Antibody replacements against a Nostoc Knr4/Smi1-like domain-containing protein

The target is a Knr4/Smi1-like domain-containing protein from an unclassified Nostoc (residues unprefixed): MEFRKKFEMMTEKLQANRNVKIIKLAFNRQATEKELVMARNYANRELPTEVERFFREMNGFSMEWEHTIEAIKEDDDSDKGYINILPIQEIFRDWKNTTWFDTGDAEEYKGVLPMDFFIPEACAAFYQHPEQELQNTIYYHYFGEDLLNTRYTFLEYIDRLIEARGYFYWIHTLCNGFEENLTVEGFRRKMPLIFDDYNDHLFHPISAG

The starting Fv (heavy chain H:, light chain L:, each numbered sequentially): VH: DVQLQESGPSLVKPSQTLSLTCSVTGDSISGQYVSWIRKFPGNRLEYMGFVLFKGYTRYNPSLKSRISITRDTSKNQYYLDLNSVTTEDTATYYCANIGFRYWGQGTLVTVSA VL: DIVLTQSPATLSVTPGNSVSLSCRASQSVSYFLHWYQQKSHESPRLLIKYADKLESGIPSRFSGSGSGTDFTLSINSVETEDFGMYFCQQRGNHLRTFGGGTKLEIK

Predicted structure:
């Protein structure tokens, strides 16, 4: 099944759901060969096959939705979902002065390449420190603070993103140490109330050992 | 090194707008996101909000109706406006980077008739 | 809001002795708790991130421990430059809150 069709199916279910109002929705065009070359040049290697296939089908995707269930409404971001997958040529570049700065920040932030930039202060990201190879797993980054390896691949992230529908901070369910966070509590409590086909078993951290 | 410095009036009358400037200097002068924090008499610290690239902001919900944080990237300055102040807004105001590693020295603002 | 309660409010110590400062959260913050030092007439200084990760440039006599709701900052063999205020701060729920502080003073 193509990635584009999976996202279309997700959005069609959201549009049909009486408990959901879509606020923003945009499917991007396919990436051009030039844009894929720009990304490979920055990474200084071929990208994983599933990553290139995704962006050949759809060079980014954005969505914002909110639930309409009064009994669980908080009137804040915890009522909402956000997805913002950037075009591949915007991901694979130097993020100086957005995710990292000269002096004052940890050296490791230089490796962050925002991929799903779902809110202004946080993202799911590819990771490639300038002195190292592109990693095969997705990281969670909160600017200036959290940088955590989820240990999930891009494909595994996308599958879980679709099931979570981009619910506010759903990525915390994939991060060690967030098990007791209120964002995770809210996710586990609200998702089955909003979506009758919700599947909870995908949303857990991979043990670091 | 990065340095942050608050400036503005030390005395503001009730019902007026408190306006402060954070000036950022140093080796990375274009490259910080700024948060505002205040310390009340009695040492209670309160996070107020931040401003990011393109002017995106997040505010403490308790202040959302009264607060505005803005920036001027050409001057590397960040501004705090707090409307309709009362004596309860008397505090030392700090600017800091978003990760709270670099802080300004703070400026005491007294709200008094 | 998650309330952080620091104890004791004031701790008097003779230099050379070791101390422990407590921070208790009203709800679990996992390990998303940070410690700051503020000396008189200075800005707060980050000491420890994520309960137990010592910030670069901070002396090794500082250490942190705990998770969930109960956290401790330890200072092994207190030195005269350590006197001042100590604050904990949490980001377990995206609204950052601070504890009321512990004043460390010379006995």
């Amino acid at each position: 099944m193509e990635f584009r069709k999976k996202f279309e199916m997700m959005t069609e279910k959201l549009q049909a759901n009486r408990n959901v109002k879509i606020i923003k929705l945009a499917f991007n065009r396919q990436a051009t060969e030039k844009e894929l070359v720009m990304a490979r040049n920055y990474a200084n290697r071929e990208l994983p096959t599933e990553v290139e296939r995704f962006f050949r089908e759809m060079n980014g995707f954005s969505m914002e939705w909110e639930h309409t269930i009064e009994a669980i409404k908080e009137d804040d971001d915890s009522d909402k979902g956000y997805i913002n997958i950037l075009p591949i040529q915007e991901i694979f570049r130097d993020w100086k002065n957005t995710t990292w700065f000269d002096t004052g920040d940890a050296e490791e932030y230089k490796g962050v390449l925002p991929m799903d930039f779902f809110i202004p202060e946080a993202c799911a990201a590819f990771y490639q420190h300038p002195e190292q190879e592109l990693q095969n797993t997705i990281y969670y980054h909160y600017f200036g603070e959290d940088l955590l390896n989820t240990r999930y691949t891009f494909l595994e992230y996308i599958d879980r993103l679709i099931e979570a529908r981009g619910y506010f901070y759903w990525i915390h369910t994939l991060c060690n140490g967030f098990e007791e966070n209120l964002t995770v509590e809210g996710f586990r409590r609200k998702m089955p109330l909003i979506f009758d086909d919700y599947n909870d078993h995908l949303f857990h951290p991979i043990s670091a050992g | 090194d990065v340095q942050l410095q608050e400036s503005g009036p030390s005395l503001v009358k009730p019902s007026q707008t408190l306006s402060l400037t954070c000036s950022v200097t140093g080796d990375s002068i274009s490259g910080q996101y700024v948060s505002w924090i205040r310390k009340f008499p009695g040492n209670r610290l309160e996070y107020m909000g931040f401003v990011l690239f393109k002017g995106y902001t997040r505010y403490n919900p308790s202040l959302k109706s009264r607060i505005s944080i803005t920036r001027d990237t050409s001057k590397n300055q960040y501004y705090l406006d707090l409307n309709s102040v009362t004596t309860e807004d008397t505090a030392t105001y700090y600017c800091a980077n978003i990760g709270f590693r670099y802080w300004g020295q703070g400026t005491l603002v007294t709200v008094s008739a | 809001d998650i309330v952080l309660t620091q104890s004791p409010a004031t701790l008097s110590v003779t230099p050379g002795n070791s101390v422990s400062l407590s921070c208790r959260a009203s709800q679990s913050v996992s390990y998303f708790l940070h410690w700051y030092q503020q000396k008189s007439h200075e800005s707060p200084r980050l000491l420890i991130k994520y309960a137990d990760k010592l910030e670069s440039g901070i002396p090794s006599r500082f250490s942190g421990s705990g998770s969930g709701t109960d956290f401790t900052l330890s200072i092994n063999s207190v030195e005269t430059e350590d006197f001042g205020m100590y604050f904990c701060q949490q980001r377990g729920n995206h609204l950052r809150t601070f504890g009321g502080g512990t004043k460390l003073e010379i006995k």

Every structure and effect described here is computed, not measured.

Step 1. What do H:D27Q and H:R58S do to the starting design?

Prediction: They are predicted to diminish binding greatly, leaving no reliable pose. H:D27 has no steady contact, but H:R58 in CDR-H2 forms salt bridges with D77 and E121. Short, neutral serine cannot supply these, which is the likelier cause. The starting design remains the incumbent.

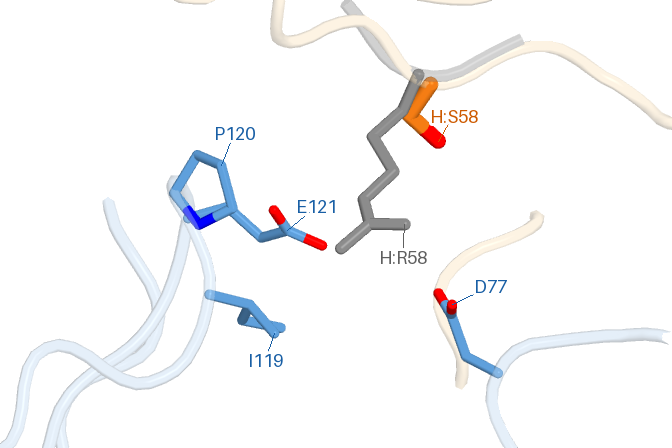
H:R58S overlaid on the earlier pose near D77 and E121, with the old side chain gray, the new one orange and target residues blue. Each close-up shows one of several predicted models, with close polar atoms joined by dashes; the text follows the consensus of the predictions, so the two can differ.

Step 2. How do H:I98V and H:G99L in CDR-H3 fare?

Prediction: Predicted binding is much weaker, and the pose becomes uncertain. H:I98 only grazes F143, G144 and E145, and H:G99 grazes G144. Leucine may crowd the loop or restrict a shape that glycine allows. Neither replacement is kept.

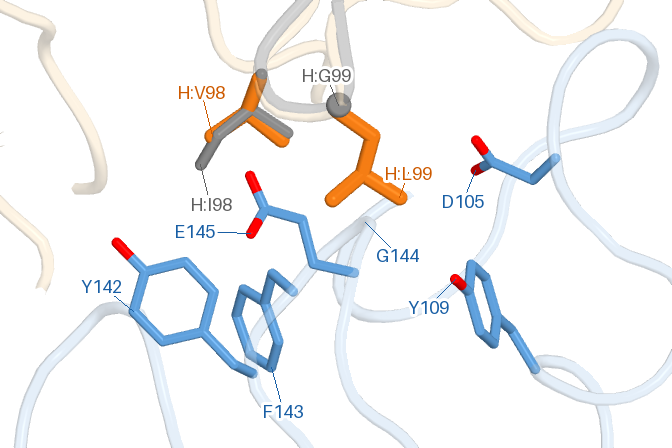
H:I98V and H:G99L overlaid on the earlier pose near F143, G144 and E145.

Step 3. What follows from H:Q32G and H:Y33L in CDR-H1?

Prediction: The variant is predicted to bind far worse and cannot be reliably placed. H:Y33 hydrogen-bonds to the N97 backbone and rests against T98 and F101, while H:Q32 brushes F101 and T103. Leucine lacks the hydroxyl and glycine may loosen the loop, but their effects cannot be separated. The incumbent stays.

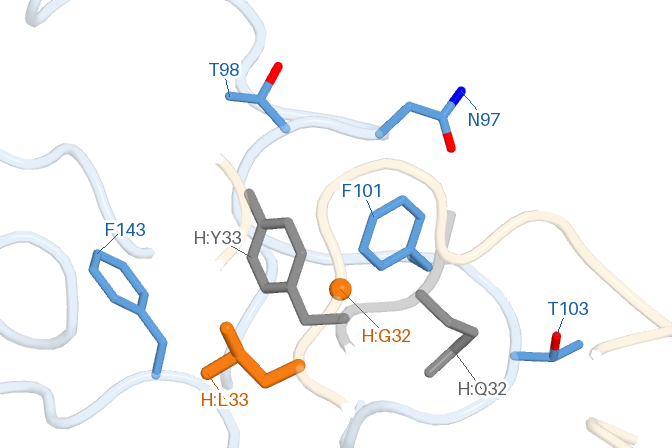
H:Q32G and H:Y33L beside N97, T98, F101 and T103.

Step 4. What about H:F53Y with H:I98H?

Prediction: Predicted binding is improved. In CDR-H2, H:Y53 retains phenylalanine's contacts with T98 and F117, reaches P120 and F143, and hydrogen-bonds to the P120 backbone. H:H98 only skims G144, and H:Y33 loses its bond to N97. The added hydroxyl plausibly helps, though neither replacement is tested alone. Both enter the incumbent.

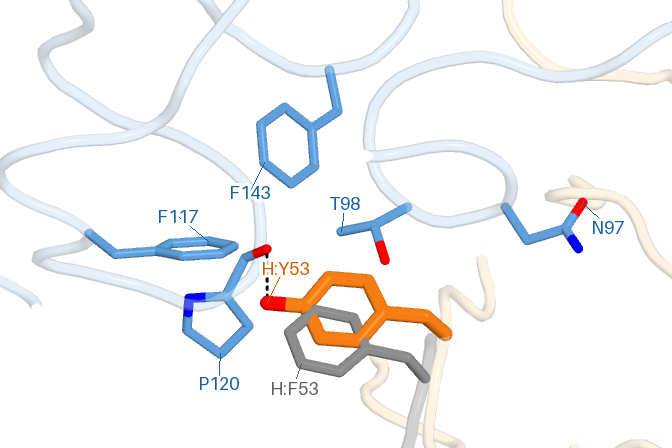
H:F53Y among T98, F117, P120 and F143.

Step 5. How does the incumbent respond to H:Y33Q and L:G92Y?

Prediction: The modelled interaction gets stronger. In CDR-L3, L:Y92 retains glycine's backbone bond to N181, lies against G177, F178, E180 and N181, and adds hydrogen bonds to the G177, E180 and N181 backbones. Nearby, L:N93 gains a bond to L182 and L:H94 meets Y169.

H:Q33 gives up tyrosine's contacts with T98 and F101 and only brushes F143, while H:Y53 loses P120 and F143. The light-chain gains seem to outweigh these losses. Both replacements carry forward.

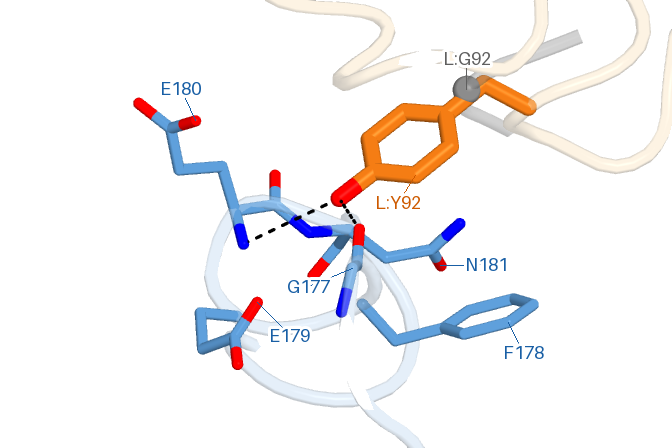
L:G92Y beside the target loop from G177 to N181.

Step 6. What is the effect of H:Y56T and L:S30N?

Prediction: Predicted binding is sharply reduced, with no dependable pose. H:Y56 in CDR-H2 lies against P120, and L:S30 in CDR-L1 hydrogen-bonds to the G177 backbone. Threonine offers less surface than a ring, and asparagine may be too long for serine's close fit. Both are discarded.

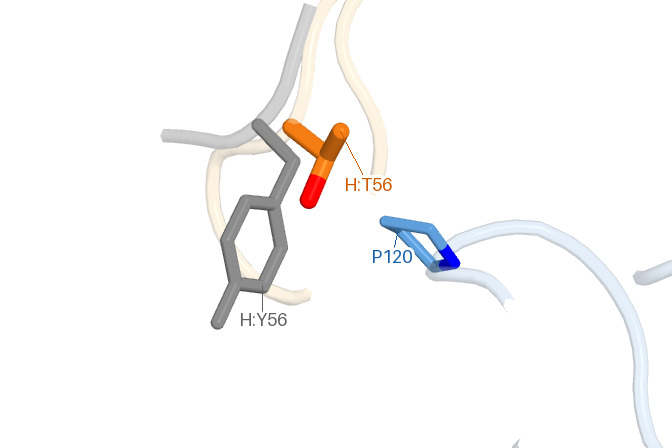
H:Y56T overlaid on the earlier pose near P120.

Step 7. How do H:G31K and H:L52H compare with the incumbent?

Prediction: Predicted binding is far weaker, and the placement is doubtful. H:G31 in CDR-H1 skims N97 and F101, where lysine may not fit. H:L52 in CDR-H2 covers P120 and E121, and polar histidine may suit the proline less well. The incumbent stands.

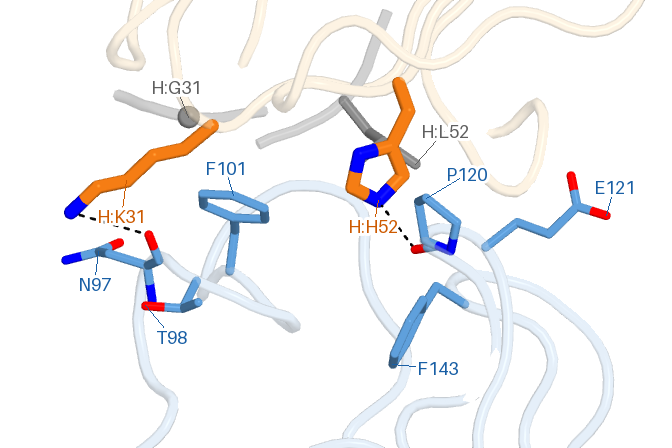
H:G31K and H:L52H near N97, F101, P120 and E121.

Step 8. What happens with H:Y53F and L:F32R?

Prediction: The pair is predicted to diminish binding greatly. In CDR-L1, L:R32 gains a salt bridge with D146 and still touches F178, but loses phenylalanine's contact with G177. Its neighbours L:S28, L:S30 and L:Y31 lose hydrogen bonds to E180, G177 and N176, and position H:53 loses T98. One new charge pair apparently cannot repay these losses, even with H:Y56 gaining a bond to D77. Neither replacement stays.

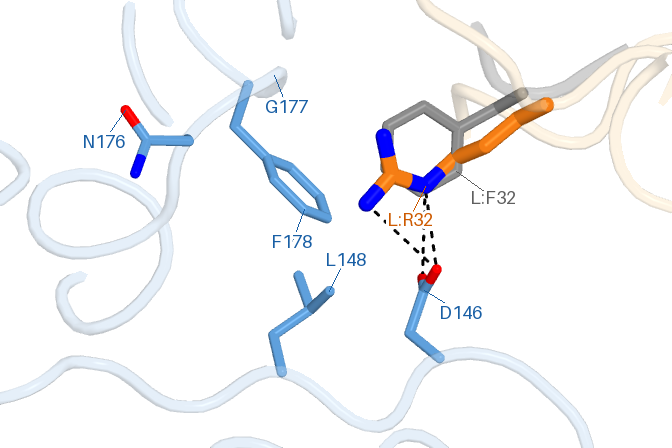
L:F32R among D146, N176, G177 and F178.

Step 9. What comes of H:F50N and L:R91D?

Prediction: The modelled interaction gets much weaker, and no pose is trustworthy. L:R91 in CDR-L3 touches Y142 and forms salt bridges with E145 and D146, which would probably repel aspartate. The smaller asparagine also removes the H:F50 ring that rests on E121. The incumbent is retained.

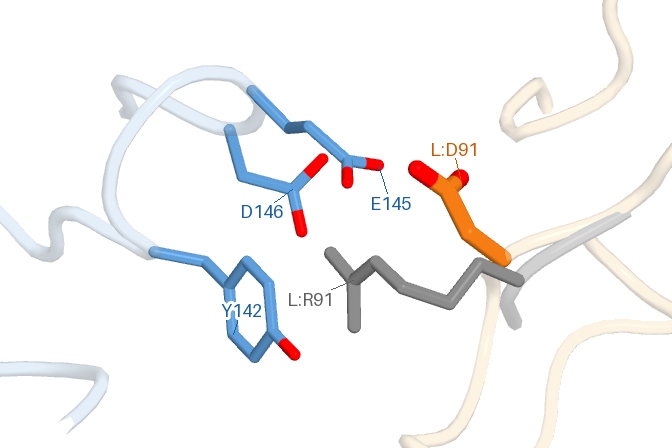
L:R91D overlaid on the earlier pose near Y142, E145 and D146.

Step 10. How does H:S30G combine with L:S30R?

Prediction: This design is predicted to bind much worse, in an uncertain position. H:S30 only brushes N97 and F101, whereas L:S30 sits against G177 and bonds to its backbone. Together with step 6, this suggests little room at L:30, though both steps include a second replacement. Neither is adopted.

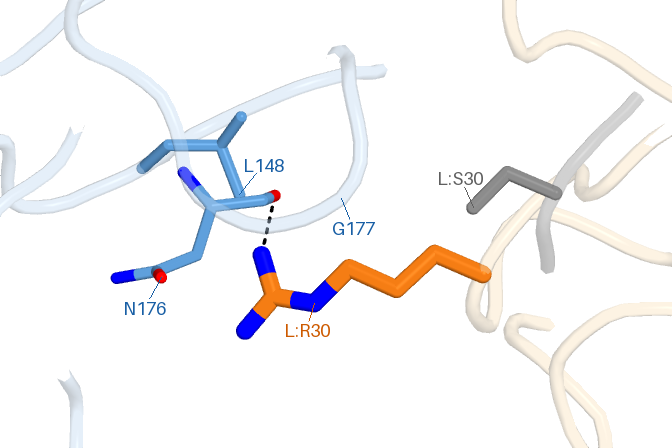
L:S30R near L148, N176 and G177.

Step 11. What do H:Q33S and L:R91K do?

Prediction: Predicted binding is essentially unchanged. L:K91 preserves arginine's contact with Y142 and both salt bridges, suggesting that positive charge is what matters here. H:S33 trades a faint contact with F143 for one with F101, and L:Y50 loses its bond to the E145 backbone. The incumbent is kept.

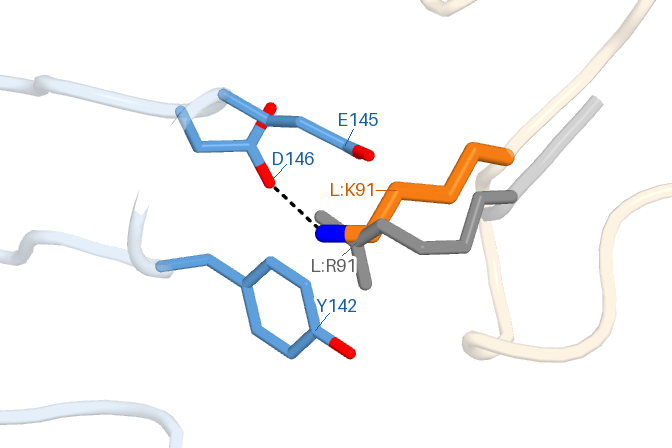
L:R91K beside Y142, E145 and D146.

Step 12. What results from H:L52T and H:Y56V?

Prediction: Predicted binding is greatly reduced, without a settled pose. Both original residues rest on P120, and H:L52 also touches E121. The shorter, branched replacements probably leave this patch poorly covered. Both are dropped.

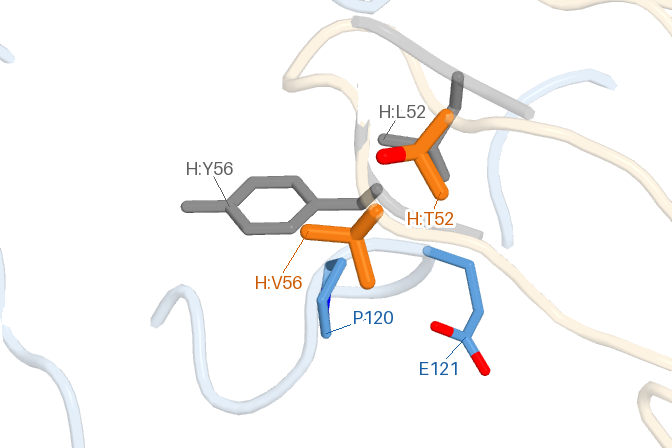
H:L52T and H:Y56V overlaid on the earlier pose near P120 and E121.

Step 13. How do H:Q32D and L:N93E fare?

Prediction: They are predicted to boost binding. H:D32 touches F101 as glutamine did, and L:E93 keeps asparagine's packing and backbone hydrogen bond with L182. L:R91 even loses its Y142 contact and D146 salt bridge, so the contacts do not explain the gain. Both replacements join the incumbent.

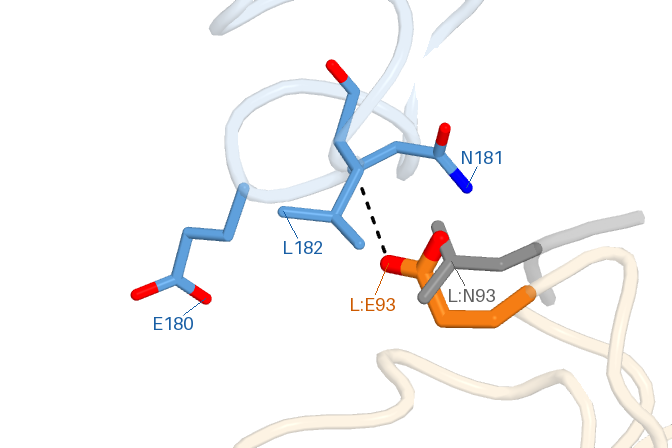
L:N93E beside E180, N181 and L182.

Step 14. What is the effect of H:Y56A and L:Y92K?

Prediction: Predicted binding is far weaker, and the complex cannot be modelled reliably. H:Y56 now spans I119, P120 and E121, beyond alanine's reach. Flexible lysine is unlikely to reproduce the packing and hydrogen bonds of L:Y92 along G177 to N181. The incumbent keeps both tyrosines.

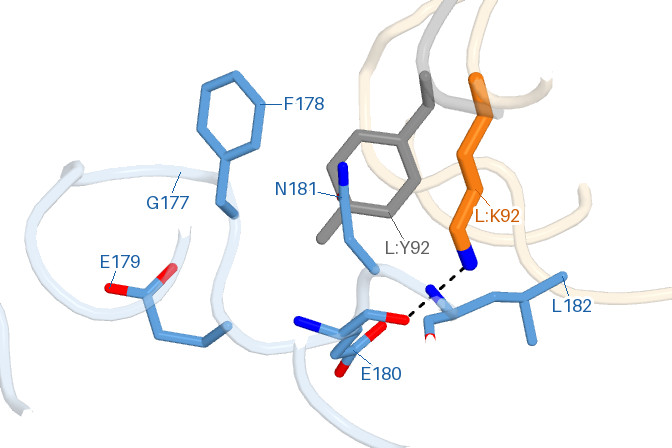
L:Y92K beside G177, F178, E180 and N181.

Step 15. What about H:R58D with L:Y50H?

Prediction: The modelled interaction gets far weaker, leaving the pose in doubt. Aspartate at H:58 would put a negative charge where arginine pairs with D77 and E121. In CDR-L2, the shorter histidine may miss the hydrogen bonds that L:Y50 makes to D146 and the E145 backbone. Neither is retained.

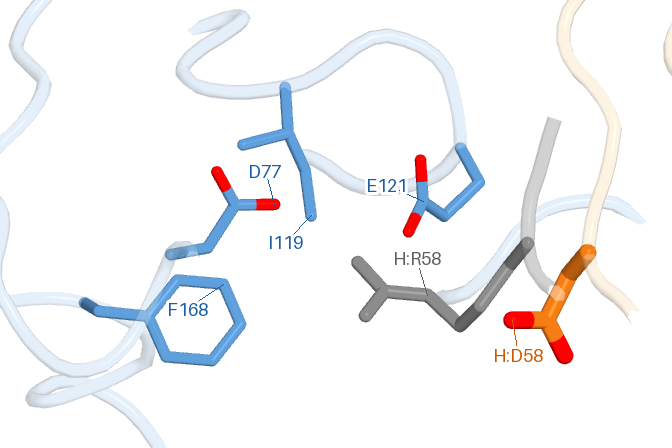
H:R58D near D77, I119 and E121.

Step 16. How do H:R58L and L:R96Y compare with the incumbent?

Prediction: The variant is predicted to bind far worse and has no secure placement. Neutral side chains cannot form the salt bridges of H:R58 with D77 and E121, or of L:R96 in CDR-L3 with E145. Losing this charge pairing is the probable cause. The incumbent stays.

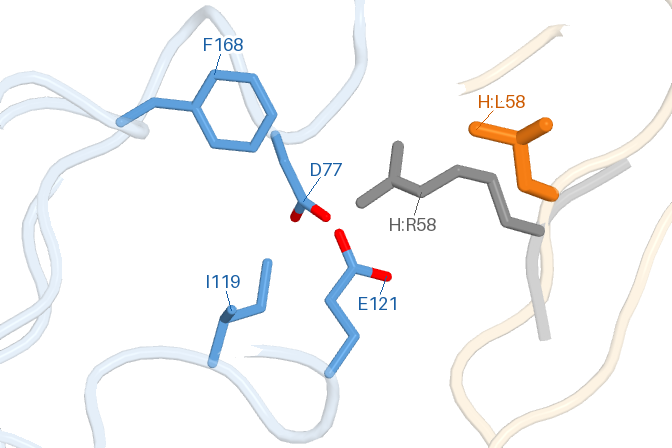
H:R58L overlaid on the earlier pose near D77 and E121.

The best design is the incumbent from step 13, carrying H:Q32D, H:Y33Q, H:F53Y, H:I98H, L:G92Y and L:N93E. It has a confidently modelled interface and is predicted to bind far better than the start.

Its sequences are: VH: DVQLQESGPSLVKPSQTLSLTCSVTGDSISGDQVSWIRKFPGNRLEYMGFVLYKGYTRYNPSLKSRISITRDTSKNQYYLDLNSVTTEDTATYYCANHGFRYWGQGTLVTVSA VL: DIVLTQSPATLSVTPGNSVSLSCRASQSVSYFLHWYQQKSHESPRLLIKYADKLESGIPSRFSGSGSGTDFTLSINSVETEDFGMYFCQQRYEHLRTFGGGTKLEIK

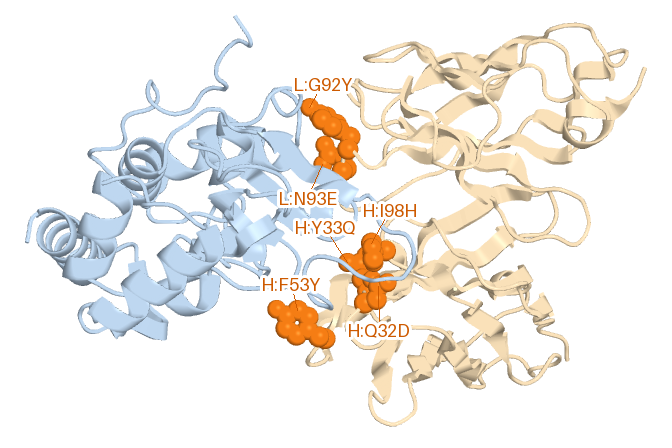
The final complex, with the target pale blue, the binder pale orange and side chains that differ from the start as orange spheres.

Because every replacement comes paired with another, lessons about single positions are inferences. The predictions favor positive charge facing the acidic patches: arginine at H:58 for D77 and E121, and arginine at L:96 plus arginine or lysine at L:91 for E145. Around P120, they favor leucine at H:52 and tyrosines at H:53 and H:56.

Exposed target backbone suits hydroxyl groups, with tyrosine at L:50 for E145 and D146, and tyrosine at L:92 and serine at L:30 for the G177 to N181 loop, which L:F32 also supports. H:33 can be small and polar, and the acidic pair at H:32 and L:93 is favored for unclear reasons.

The predictions argue against neutralizing or reversing the charges at the acidic patches, shrinking the side chains over P120, enlarging L:S30, H:G31 or H:G99, and trading aromatic contacts with the G177 loop for positive charge.